A binder for this bacterial Trm112 family protein has to cover a patch of leucines, isoleucines and prolines, spread over helix, strand and loop, while accommodating the charged side chains and exposed backbone around it. Here a series of nanobody variants is ranked against that surface. All structures and outcomes are computed rather than measured, with binding judged from the interfaces of predicted complexes.

Target: MDKRLLDILCCPVSKMPLRPLGKRELDALNDAIGAGKVDTVAGAAVHERVGEGLITTDHKVIYRVEDGIPVMLPEEGIGTTQLTGFPAG

Starting nanobody: QVQLQESGGGLVQAGGSLRLSCAASGSTSSIIVMGWYRQAPGKEREFVAAINFAGITGYRDSVKGRFTISRDNAKNTVYLQMNSLKPEDTAVYYCIALQIRGYDFYEYWGQGTQVTVSS

Folding the sequences together gives this model.
């Protein structure tokens, strides 16, 4: 895959490249959502399970795909430090 | 799967304009990038422009200021407005889409549309 195509898939804040959220990462996120322990960067609670997402390659920030729509806004990011048992990479 | 249909290619004089369209159909959920590559005879396929779902764009340096990529999410369609065309822009233009499916990216290509710029 051409690097130029992938270069526009970056975190809007840190500019870190994004990749698809892996299965174990998604499971850890959804477990934390089910426990009511997930807030976005803006402090909004996340209540719904996530089917697909993107994560920074340094494993620090998740962006959700909601109803087939990638939500790539800075305020909608999910910090991974709040996720108990999140895979370290 | 995703099918991509390009249109809008043709013959144009140098300095002229064309607008390419690419409509995505099929299982189009989670398409995160759409864009354009081109291939001139005897040359390798090269990146032209891309746009992500958030509206962030990227361009090949040689087309910046002349080409504009845009999208209509309601129609799953991307457009390439090509102004101030030069003979060196002559190529087959290919639409590409990048989709998240489960835990990976999937890449889809159109059949291509010919753009010919006469001097």

Numbering runs sequentially along each chain and follows no antibody scheme. Each candidate carries one mutation and is compared with the template, the best design so far.

The first candidate, I100V, shortens a CDR3 isoleucine that rests on the target's Glu52 and Leu54. Predicted binding is unaffected. Valine only grazes those residues, so the missing carbon apparently contributes little.

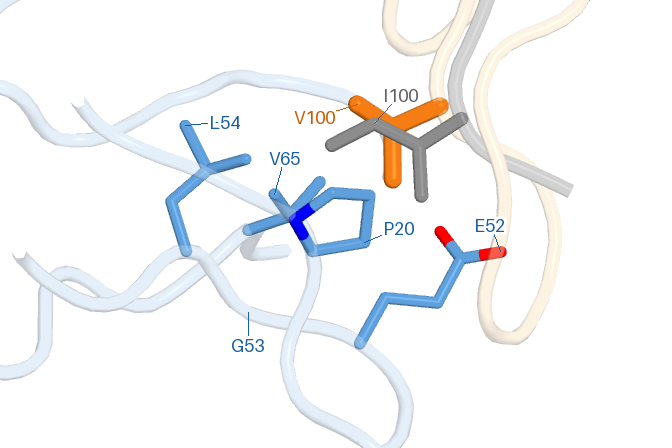
I100V, with the old side chain in gray, the new one in orange, and target Pro20, Glu52, Gly53, Leu54 and Val65 in blue. Dashes in these pictures mark polar contacts in a single prediction; the description keeps to bonds found in a majority of the models.

Y59R replaces a CDR2 tyrosine in marginal contact with target Arg4. Placed in the template, it leaves modelled binding where it was. Arg59 makes a backbone-mediated hydrogen bond to Arg4, with no evident net benefit.

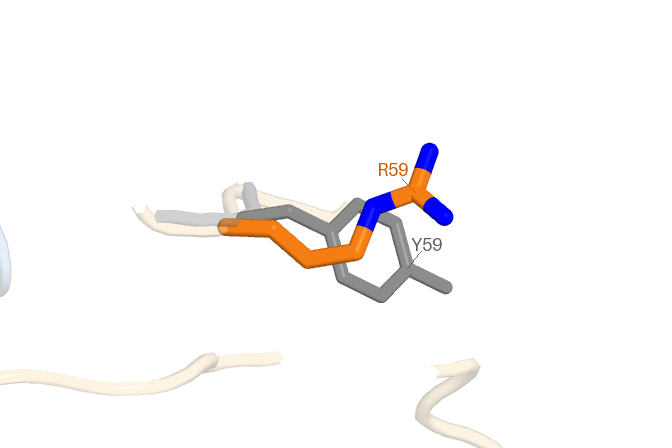
Y59R, with no target residue near enough to be drawn.

R101V removes a CDR3 arginine that brushes target Glu52. The prediction points to little change in affinity. Valine brushes Glu52 too, while the binder's Ser30 trades its hydrogen bonds with target Glu52 and Gly68 for packing against Gly68. The positive charge seems dispensable.

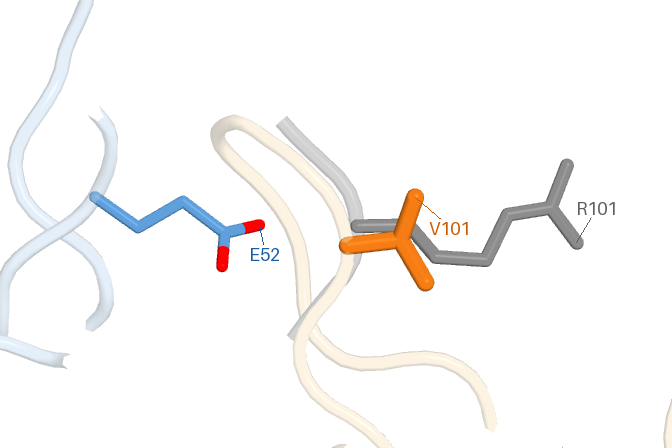
R101V beside target Glu52.

Y103R exchanges the CDR3 tyrosine that lies against target Gly22 and Lys23. Following this mutation, the target is expected to be bound far worse than by the template. No reliable pose emerges, so the new contacts are unknown. Plausibly, a flat ring suits the glycine and the lysine's hydrocarbon stem, whereas arginine brings like charge to the lysine.

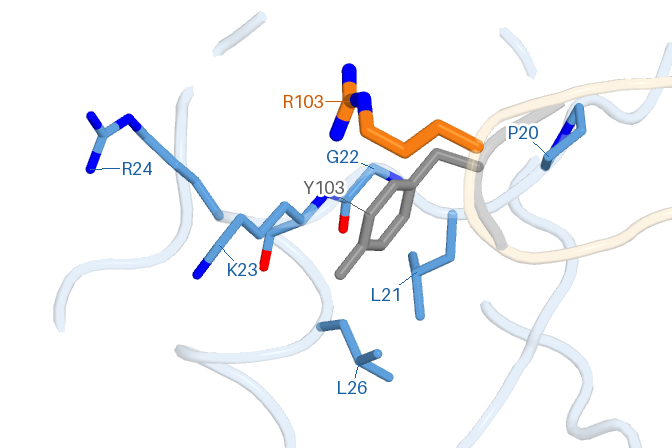
Y103R laid onto the template's pose, near target Gly22, Lys23 and Arg24.

I100T puts a hydroxyl group where the binder's isoleucine meets target Glu52 and Leu54. The computed verdict is weaker binding, and the pose is uncertain. Threonine is about the size of the tolerated valine, which makes polarity the likely cause.

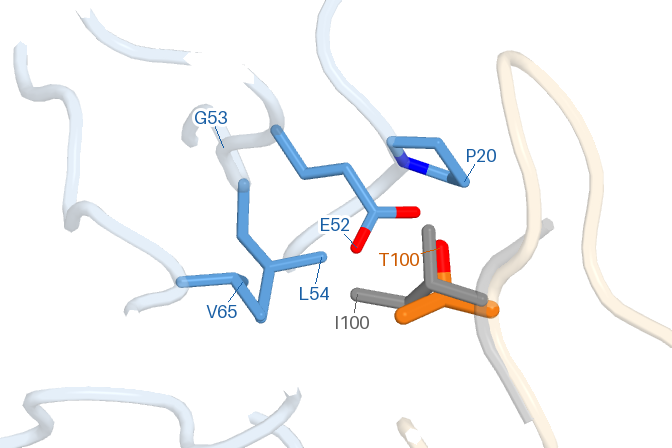
I100T among target Pro20, Glu52 and Leu54.

I32F enlarges a CDR1 residue seated against target Leu9 and Pro70. Predicted binding suffers. The candidate cannot be placed with confidence, but since both side chains are nonpolar, the ring may simply be too bulky or rigid for the space.

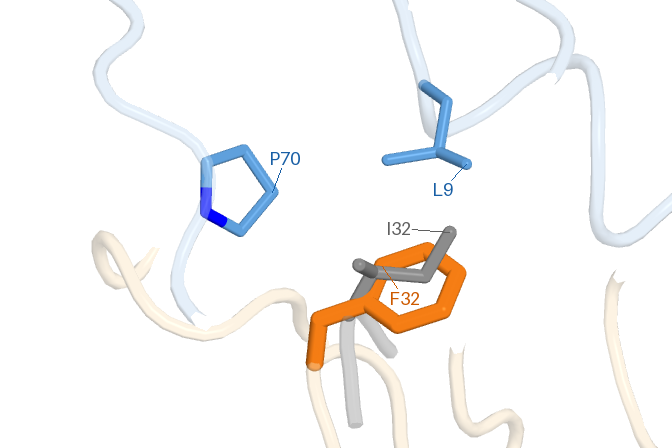
I32F with target Leu9 and Pro70.

I100L moves the branch point of the CDR3 side chain touching target Glu52 and Leu54. In the template, it shifts modelled binding favorably. Leucine keeps Leu54 and reaches target Pro20 and Gly53, suggesting that branching farther from the backbone fits this surface better. The mutation is carried forward.

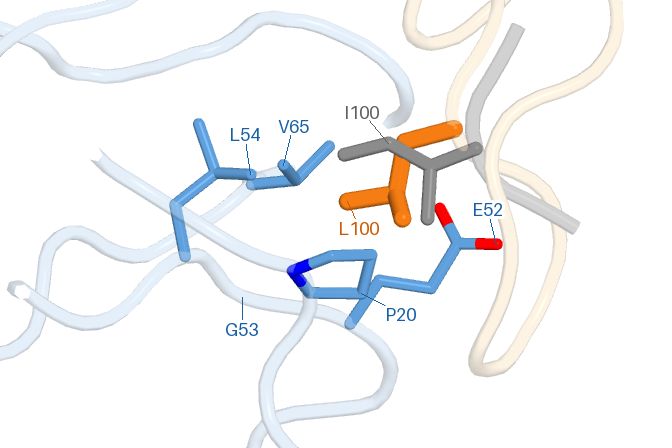
I100L among target Pro20, Glu52, Gly53 and Leu54.

L100K puts a charge in place of that leucine, which lies on target Pro20, Gly53 and Leu54. The prediction signals a large loss of affinity and yields no dependable pose. Burying an ammonium group probably costs more in lost hydration than the nearby target Glu52 can repay.

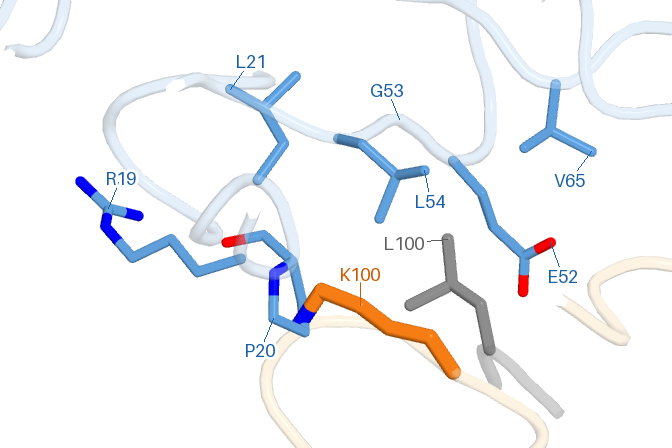
L100K laid onto the template's pose, with target Pro20, Glu52 and Leu54.

A54I enlarges a CDR2 alanine in contact with target Met72. After the change, the target is expected to be bound about as well as by the template. Isoleucine meets the same methionine, and the binder's Ile32 loses touch with target Leu54. The added bulk finds no new partner.

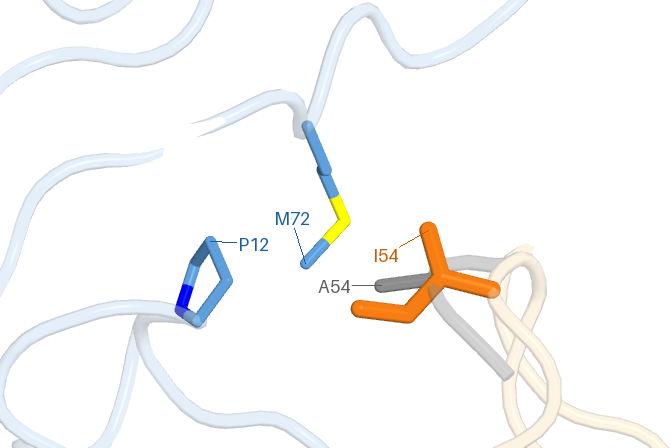
A54I with target Pro12 and Met72.

F105W widens a CDR3 ring that contacts target Met1, Leu9, Arg19, Pro20 and Leu54. The computed verdict is no real difference. Tryptophan retains all of these but Arg19, so a larger ring appears to fit without advantage.

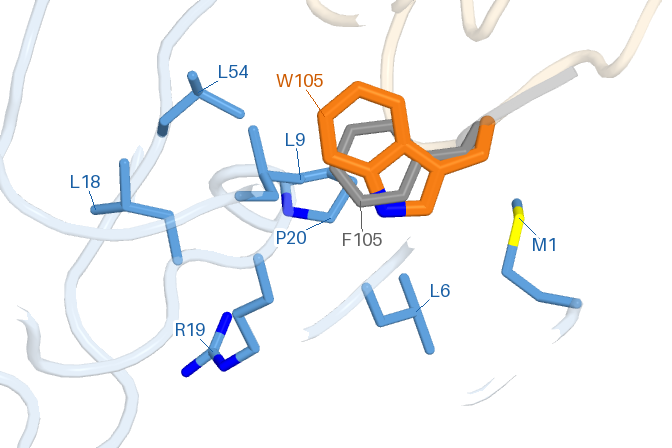
F105W among target Met1, Leu9, Arg19, Pro20 and Leu54.

F105L instead sets a smaller, aliphatic side chain where phenylalanine touches those same residues. Predicted binding improves, and the mutation joins the template. Leu105 keeps only target Leu9 and Pro20, but the binder's Ile56 now meets target Lys15, and its Leu98 meets target Leu5. The smaller residue may let the rest of the nanobody settle closer.

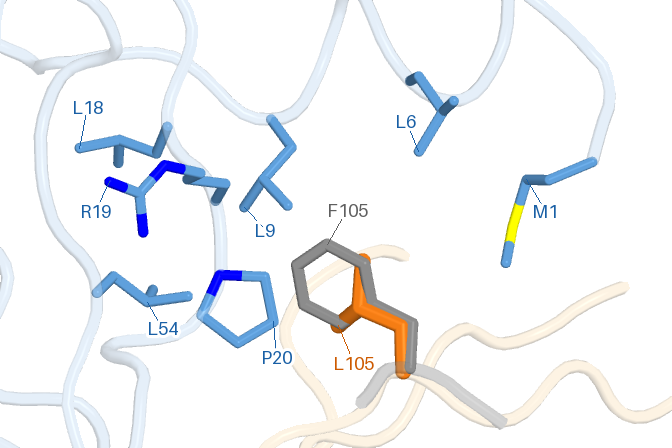
F105L among target Met1, Leu9, Arg19, Pro20 and Leu54.

F53Y adds a hydroxyl to the CDR2 ring covering target Ile69 and Pro70. Introduced into the template, it leaves modelled binding about where it was. Tyrosine covers the same pair, presumably because the ring does the work in both cases.

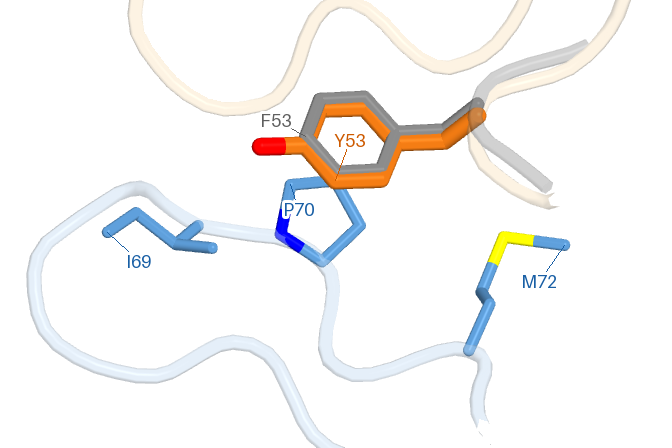
F53Y with target Ile69, Pro70 and Met72.

S30D alters a CDR1 serine that hydrogen-bonds to target Glu52 and pairs backbone to backbone with target Gly68. The prediction indicates a large drop in affinity. Aspartate still touches and hydrogen-bonds to Gly68, but its carboxylate lies close to that of Glu52, making repulsion the likely cause. The binder's Ser29, Ala50 and Ile56 also lose their respective contacts with target Gly68, Ile8 and Lys15.

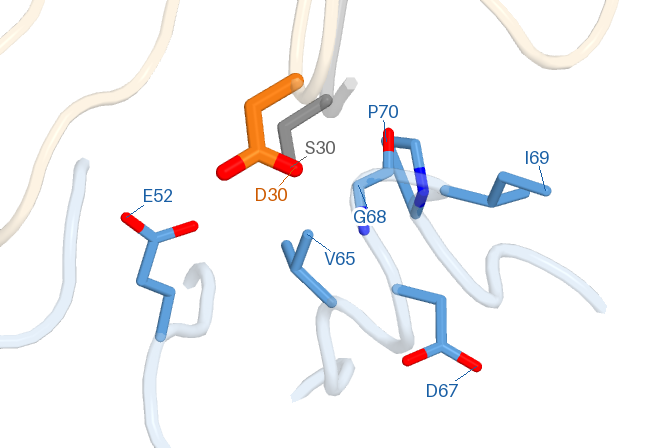
S30D with target Glu52, Asp67 and Gly68.

T57Y places an aromatic ring at a CDR2 position where threonine only skims target Ile8. With this mutation, the target is expected to be bound better, and the candidate becomes the template. Tyrosine also only skims Ile8, so the contacts do not explain the gain.

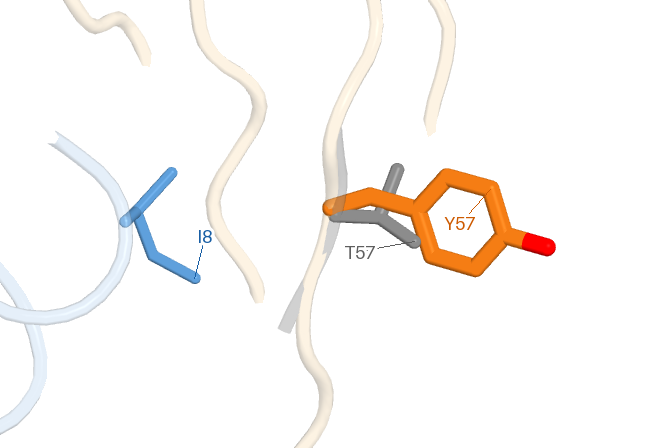
T57Y beside target Ile8.

S30N substitutes a neutral amide for the serine bonded to target Glu52 and Gly68. The computed verdict is weaker binding. Asparagine preserves both hydrogen bonds and adds packing against target Val65 and Gly68, so the contacts offer no clear reason. Taken with aspartate, it suggests that serine's small size matters.

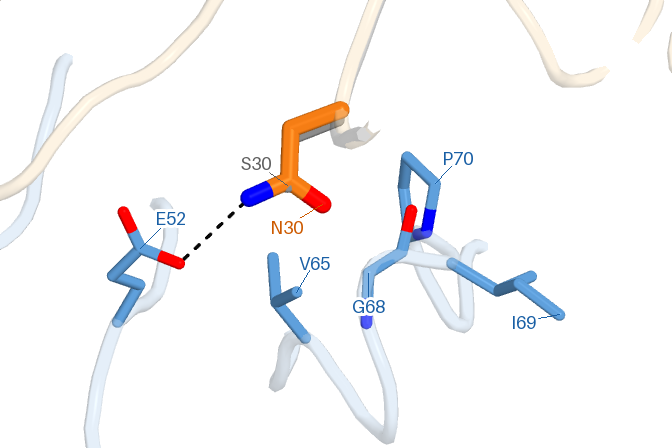
S30N with target Glu52, Val65 and Gly68.

S29F greatly enlarges the neighboring CDR1 serine, which leans on target Gly68. Predicted binding is essentially unaffected. Phenylalanine touches only the same glycine, and much of its ring probably remains in solvent.

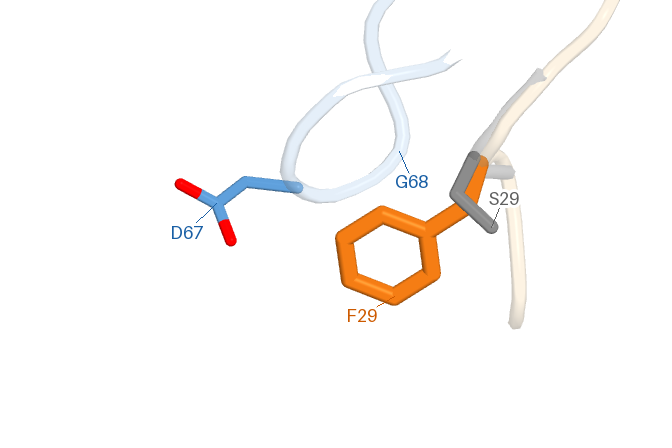
S29F with target Asp67 and Gly68.

L100R replaces the CDR3 leucine, which in this template contacts target Pro20, Glu52, Gly53 and Leu54. It shifts modelled binding sharply for the worse, and no trustworthy pose is found. As with lysine, a long cationic side chain seems ill suited to this largely nonpolar spot.

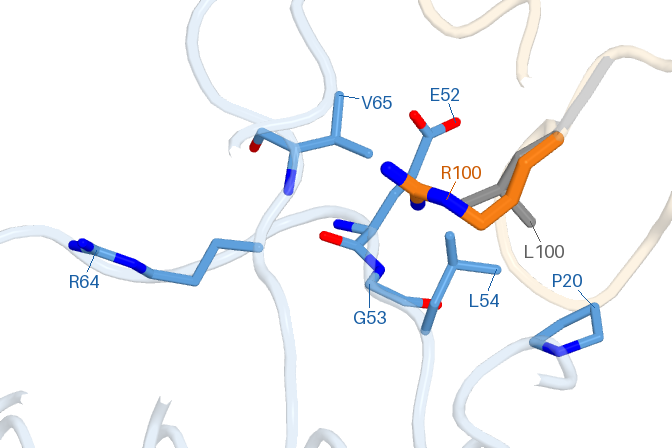
L100R laid onto the template's pose, with target Pro20, Glu52, Leu54 and Arg64.

F53M exchanges the CDR2 ring on target Ile69 and Pro70 for a flexible thioether. The prediction points to a large loss of affinity. Methionine still touches both residues, while the binder's Leu105 loses target Leu9. Since tyrosine is tolerated here, a broad, rigid face probably provides support that hydrophobicity alone cannot.

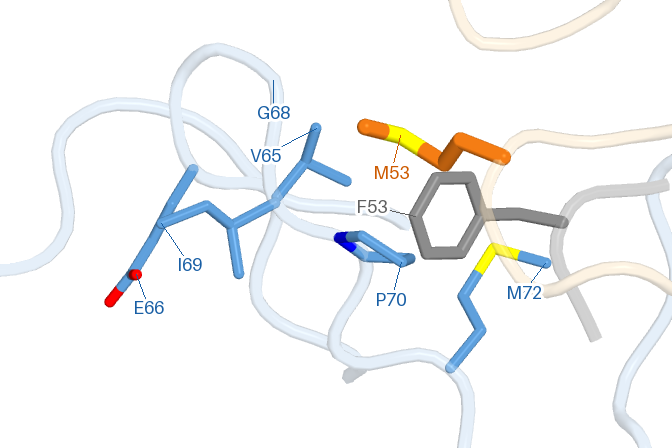
F53M with target Ile69, Pro70 and Met72.

The best design of the series combines I100L, F105L and T57Y. Its interface is modelled with confidence, and it is predicted to bind far better than the starting nanobody.

Final nanobody: QVQLQESGGGLVQAGGSLRLSCAASGSTSSIIVMGWYRQAPGKEREFVAAINFAGIYGYRDSVKGRFTISRDNAKNTVYLQMNSLKPEDTAVYYCIALQLRGYDLYEYWGQGTQVTVSS

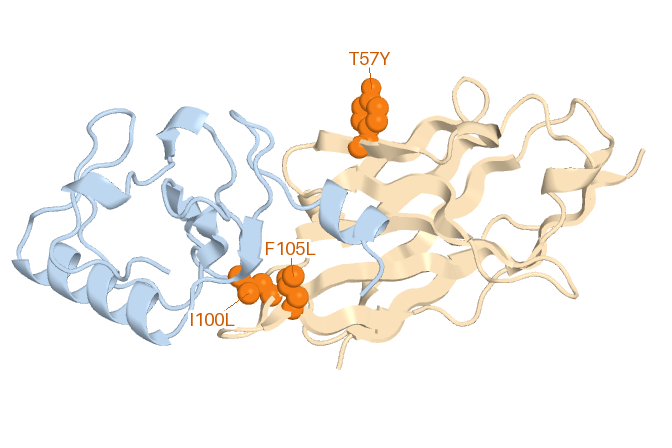
The whole final complex, with the target in pale blue, the binder in pale orange, and side chains that differ from the start as orange spheres.

For this target, the predictions favor nonpolar side chains of closely matched shape. In the binder's CDR3, that means leucine at 100, over target Pro20, Gly53 and Leu54, and leucine at 105, against target Leu9 and Pro20. In CDR1, isoleucine is preferred to phenylalanine at 32. Aromatic rings are favored at binder position 53, on target Ile69 and Pro70, and at 103, on target Gly22 and Lys23. Tyrosine is also favored at 57, for reasons that remain unclear.

Among the polar contacts, the predictions favor a small serine at binder position 30, bonded to target Glu52 and Gly68. The modelled interface also includes the binder's Val33, Ile96 and Leu98 around target Leu5, and hydrogen bonds from its Tyr37, Asn52 and Gly102 to target Asp2, Ile8 and Glu52, respectively, though no candidate tests these. Binder positions 29, 54, 59 and 101 tolerate the one mutation tried at each. The changes to avoid are polarity or positive charge at 100, arginine at 103, loss of the ring at 53, a bulky ring at 32, and a larger residue, above all an acidic one, at 30.